# A nanobody and its target, substitution by substitution

The target was a predicted flavin-nucleotide-binding protein from Oceanospirillales, or possibly one domain of it: MTDDVLPITPKTAFSRKRDRAGYDRRDIYSILDASVLCHVAFMFDGAPFVLPTAYCRYGDNLIVHGAVNGRLFQSLADGREASVCVTLLDGLVLSRRAFHHSMNYRSVVLFGQFEAIEDPDMKNEVLNALVDHIIPGRCSDDIIPNTRNELAATAVLAMPIVEASAKVRSGPPRDKEEDMDQPVWAGVVPMRTVYGMPEVDPETRSDVRLPDYLRHLTTGQ

The starting binder was a 125-residue nanobody: EVQLLESGGGEVQPGGSLRLSCAASGFTISNSIMSWYRQAPGKQREWVSTIMLNGNTTYAESVKGRFTISRDNAKNTLYLQMSSLRAEDTAVYYCAKDLTLSAKALKRGNGAAYWGQGTLVTVKP

Modelled complex:
Amino acid sequence: MTDDVLPITPKTAFSRKRDRAGYDRRDIYSILDASVLCHVAFMFDGAPFVLPTAYCRYGDNLIVHGAVNGRLFQSLADGREASVCVTLLDGLVLSRRAFHHSMNYRSVVLFGQFEAIEDPDMKNEVLNALVDHIIPGRCSDDIIPNTRNELAATAVLAMPIVEASAKVRSGPPRDKEEDMDQPVWAGVVPMRTVYGMPEVDPETRSDVRLPDYLRHLTTGQ
Amino acid sequence: EVQLLESGGGEVQPGGSLRLSCAASGFTISNSIMSWYRQAPGKQREWVSTIMLNGNTTYAESVKGRFTISRDNAKNTLYLQMSSLRAEDTAVYYCAKDLTLSAKALKRGNGAAYWGQGTLVTVKP
């Protein structure tokens, strides 16, 4: 983990709620490592586009992938500016005053340009890292490796994590002293994503058991 | 603070061997793309070798088969084992922490975020 603080730039500076802002790589990376879905924003043919897609962090880069013949993914690698948003919703915050209702969340916005990974061995390593990010332990199982043709059909794009910010809210409602005696419930309704029970493909060989890495997803916490 | 400290340079006869070391601090070397670069007098800095997070290695064509990049994660140290040294290998060798996964950017030296101060290797007749 790189132990530095990213510079504040015109794109990453916040005008409001600056106490929620963070630029420490450790905090940014912890948020990026806690999710699997991002939203990529960019201009395409003069219009704003937002693409929801799976991602991972590989070293100091944010990674996305898609079909190589996709015009949108091809355009992202041409040096155009893009931004990436990752958001985790942690709870609803109920105040004694309507105006002070809020949410607890952790978000990162990253700005930069994507570059294509062309070397097949690098591409394969990064794609396997993406699989293990989504399902930890999966690449150590007996899955079939990527073929040369599959690698050629897949675009893998990397954006260096050098212009980014985190925005975080946690904790209870922040009511004014004058409102504290109001006889209404105030507090936090926590929200979290949980995994359901794995549903086996009925055509799975009868001698194949549920892997431990899937049990760990469903055991709570 | 990221710091990279190279050592192990010196004078060597053609056909000889040297091992360069790069002690890293302020980050975990196994979580980074690490490279060696070199710069001969009056020339541009050129890419030599890269090691990926999973340990996969790549080499410039001019050193393939003669140089081996490796790392010791417990010591947080990067190595370059050089053998069959030639006069054209004379250069200052730099350890780098790279940001990029682009092979083109690595080859041009455009990918490095942090550099060491370098260690001189001189191959003499």

The site combined a helix carrying target M122 and E125, strands carrying Y58 and N61, and nearby loops, including the target's N-terminus. It mixed hydrophobic side chains with many acidic ones, and the nanobody met it mainly through its CDR2 and CDR3 loops. Numbering is sequential along each chain and follows no antibody scheme.

None of these binders was made or tested; all structures and binding effects were computed. A script chose the substitutions, and each design was built on and compared with the best so far, called the reference.

## CDR2 between strand and helix

The first design carried L53G. Binder L53 had rested against target Y58 and G59, with backbone hydrogen bonds to Y58 and E125. Upon L53G, the complex was predicted to form less readily. The model could not place the binder reliably, but glycine probably sacrificed packing and loosened the loop.

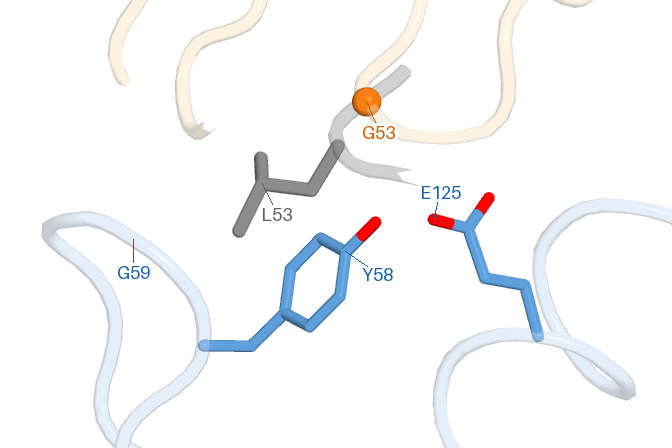
L53G near target Y58, G59 and E125, with the old side chain in gray, the new one in orange and target residues in blue. Each close-up shows one of several predicted models, with close polar atoms joined by dashes; the discussion ignores those that don't recur across predictions.

The next design paired L53G with S102N in CDR3, replacing both the leucine on target Y58 and a serine that lay against target E115. The mutant's predicted binding was diminished, and its pose was uncertain. Losing the leucine could have been enough to explain this; S102N did not rescue it.

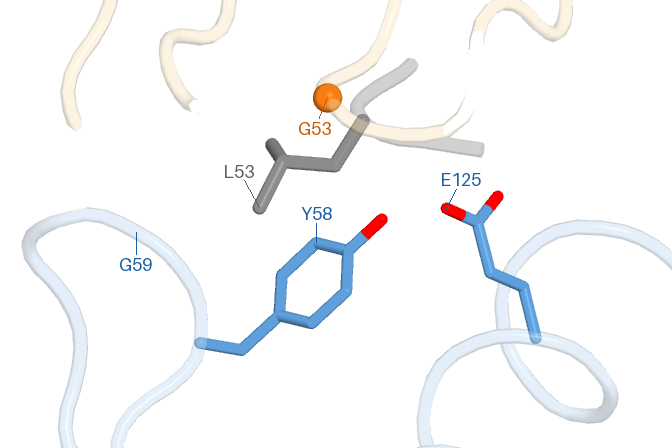
L53G in the double mutant, with target Y58, G59 and E125.

N56D changed an asparagine that only grazed target E125. In this binder, it reduced predicted binding. No dependable pose emerged, though an added negative charge near target D121 and E125 would plausibly be repelled.

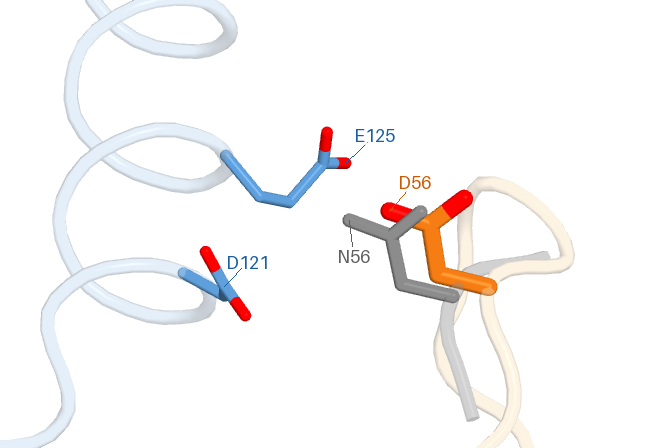
N56D beside target D121 and E125.

N56T replaced the same asparagine at the edge of target E125. With this substitution, the modelled complex formed more readily, and the design became the reference. Threonine lightly touched target D121 and E125, while binder L53 and N54 lost their backbone hydrogen bonds to E125. These contacts did not explain the gain, although a neutral side chain would avoid the repulsion suspected for aspartate.

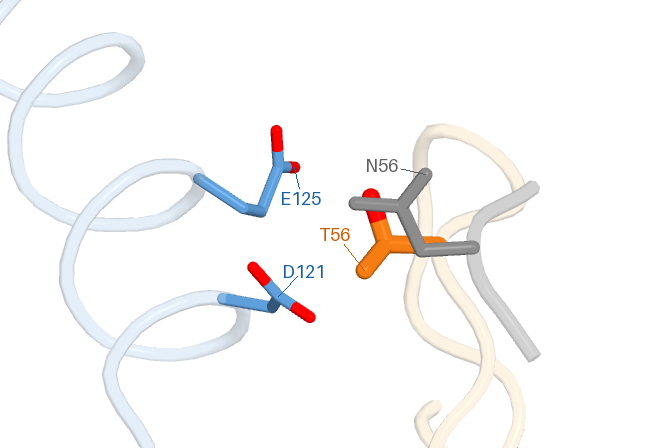
N56T beside target D121 and E125.

## CDR3 and CDR2 around the target's strands

T100Q lengthened a CDR3 residue that had brushed target E115. Predicted binding was roughly preserved, and the reference stayed. Glutamine made only glancing contact with target N61, E115 and P160, apparently too little to matter.

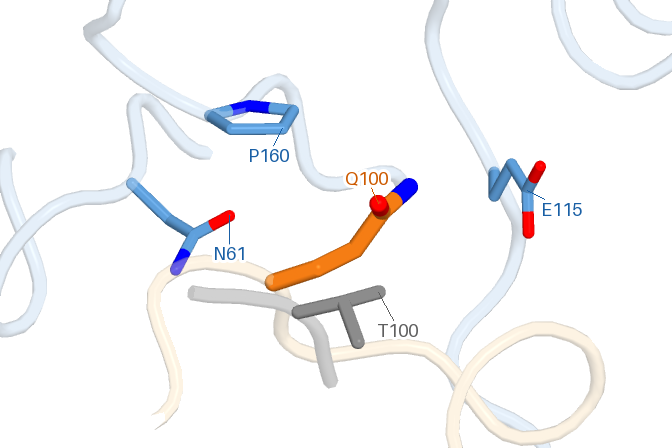
T100Q with target N61, E115 and P160.

L53V shortened the leucine that packed against target Y58 and G59 and made a backbone hydrogen bond to Y58. In this binder, it greatly reduced predicted binding, leaving no reliable pose. Valine is hydrophobic too, but branches closer to the backbone, so leucine's reach and shape probably mattered.

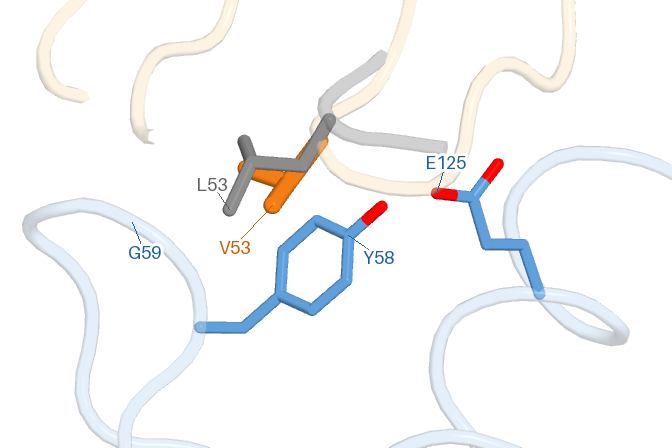
L53V with target Y58, G59 and E125.

M52I and L99K came together. Binder M52 had nestled against target Y58, M122 and E125, while binder L99 made a backbone hydrogen bond to target N61. Upon both changes, the complex was predicted to form far less readily, and its geometry was unresolved. Isoleucine's branching might have fitted poorly, or lysine's charge might have been partly buried; the two effects could not be separated.

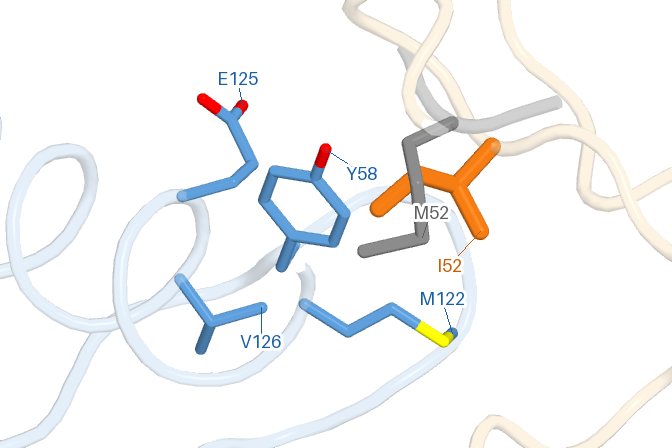
M52I with target Y58, M122, E125 and V126.

## CDR1, the N-terminus and target Y58

N31I replaced an asparagine in faint contact with target M1 and G59. The mutant's computed binding was diminished. Isoleucine did pack against target M1, so the contacts alone did not account for the loss. This position may have suited a polar side chain better.

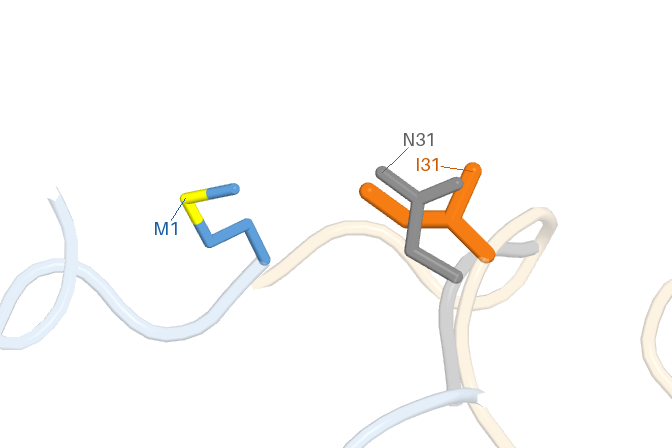
N31I next to target M1.

I33R replaced an isoleucine that leaned on target Y58. In this binder, it sharply reduced predicted binding. There was no trustworthy pose, but a long, charged arginine probably fitted badly where a compact hydrophobic group had met the ring. The reference still carried only N56T.

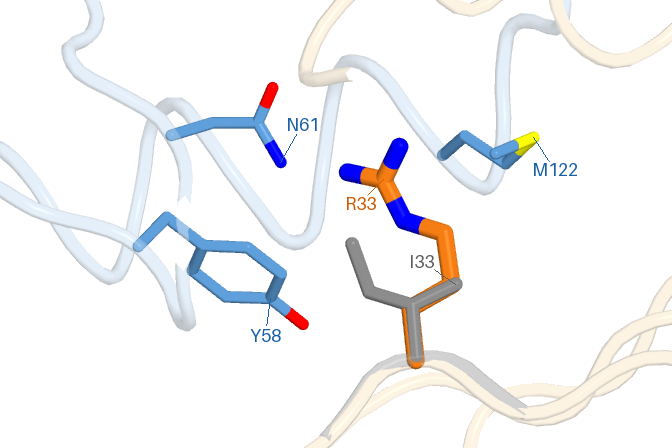
I33R laid onto the earlier design's pose, with target Y58, N61 and M122.

## CDR2 along the helix

N54R replaced an asparagine that touched and hydrogen-bonded to target E125. Upon N54R, the modelled complex formed more readily, and the substitution joined N56T in the reference.

Arginine lay along target E125, A129 and D132, forming a salt bridge with D132 and a backbone hydrogen bond to E125. Binder L53 and T56 also gained hydrogen bonds to E125, while packing was lost between binder M52 and target E125, and between binder L53 and target G59. The likely advantage was a side chain long enough to follow the helix and reach an opposite charge.

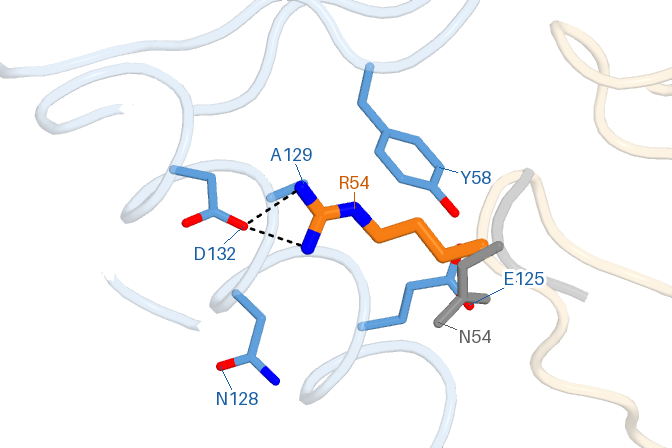
N54R with target Y58, E125, N128, A129 and D132.

M52L changed a methionine that now packed against target Y58 and M122. The mutant's predicted binding was enhanced, and M52L was carried forward. Leucine sat against target M122 and E125. Being less flexible than methionine, it may have filled this space at a smaller cost in lost motion. Unlike the isoleucine tried alongside L99K, it also kept its branch away from the backbone.

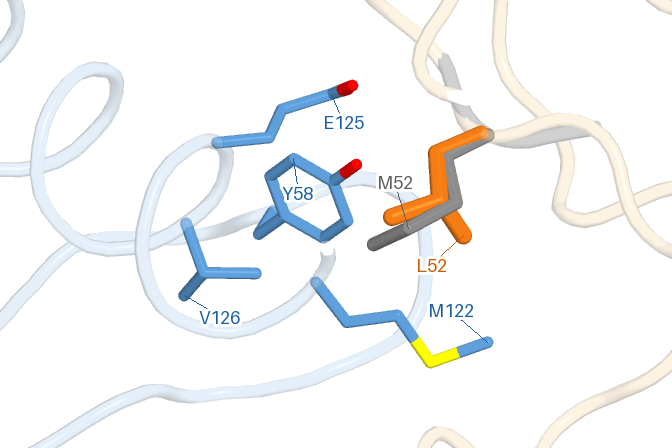
M52L with target Y58, M122, E125 and V126.

L53H replaced the leucine that lay on target Y58 and made backbone hydrogen bonds to Y58 and E125. In this binder, it reduced predicted binding. Histidine kept those contacts; elsewhere, binder K97 gained a hydrogen bond to target T2, and binder T50 lost its packing against target M122. The cause was unclear, though a flat, more polar ring may have matched Y58 less well than leucine did.

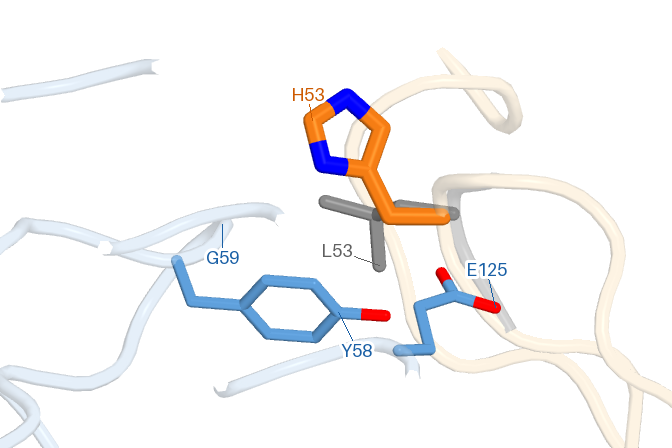
L53H with target Y58, G59 and E125.

## CDR3 and CDR1, from the N-terminus to the hydrophobic patch

K97Q removed the CDR3 charge that formed a salt bridge with target D60. Upon K97Q, the complex was predicted to form about as readily, and the reference kept its lysine. Glutamine only skimmed target M1 and D60, while binder L99 gained packing against M1. Perhaps the salt bridge contributed little, or the new packing offset its loss.

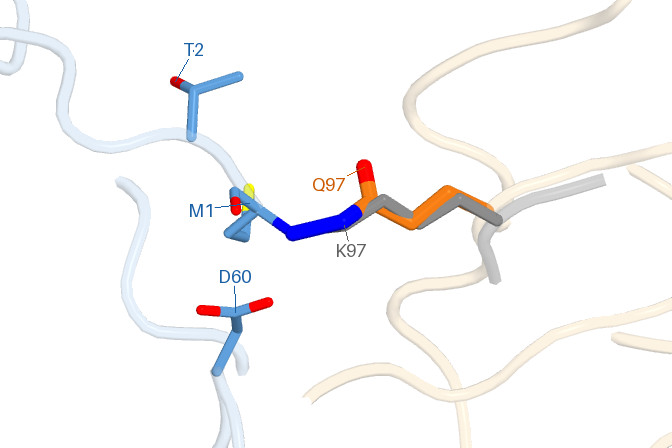
K97Q with target M1, T2 and D60.

N31D and L101M were introduced together. Binder N31 had scarcely reached target M1 and G59, while binder L101 sat against target Y58, I117 and V126. The double mutant's predicted binding was enhanced, and it became the reference.

Aspartate accepted a hydrogen bond from the backbone of target M1. Methionine kept the leucine's partners and added target M122, perhaps because its flexible chain could adapt to the patch. Either substitution, or both, could have produced the gain.

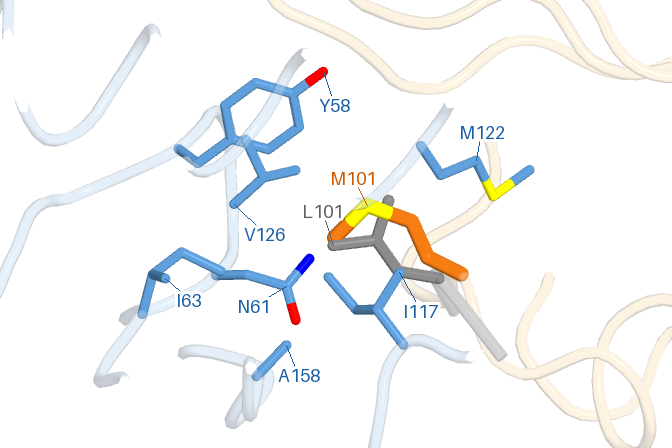
L101M among target Y58, N61, I63, I117, M122, V126 and A158.

## The whole interface

The best design carried N31D, M52L, N54R, N56T and L101M: EVQLLESGGGEVQPGGSLRLSCAASGFTISDSIMSWYRQAPGKQREWVSTILLRGTTTYAESVKGRFTISRDNAKNTLYLQMSSLRAEDTAVYYCAKDLTMSAKALKRGNGAAYWGQGTLVTVKP

It was predicted to bind far better than the starting nanobody, and its interface was modelled with confidence.

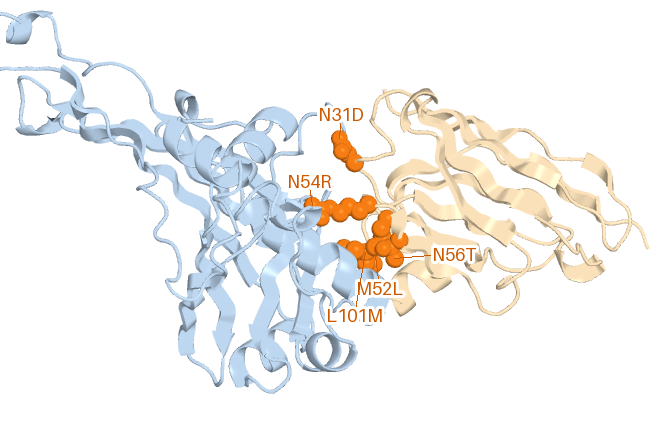
The final complex, with the target in pale blue, the binder in pale orange and side chains that differ from the start as orange spheres.

The predictions favored a hydrophobic center over target Y58, I117, M122 and V126. On the binder, that meant leucine at 52 and 53, isoleucine retained at 33, and a nonpolar side chain such as methionine at 101. Along the target's acidic helix, they favored neutral threonine at binder position 56 and arginine at 54, with hydrogen bonds to target E125 and a salt bridge to D132. Aspartate at binder position 31 appeared to suit the target's N-terminus, although it was only assessed together with L101M. Binder positions 97 and 100 each tolerated glutamine.

The predictions argued against glycine, valine or histidine at binder position 53, aspartate at 56, isoleucine at 31, arginine at 33, and the combination of M52I with L99K. Even on this acidic site, added positive charge was favored only where it reached an acidic partner without replacing a hydrophobic side chain.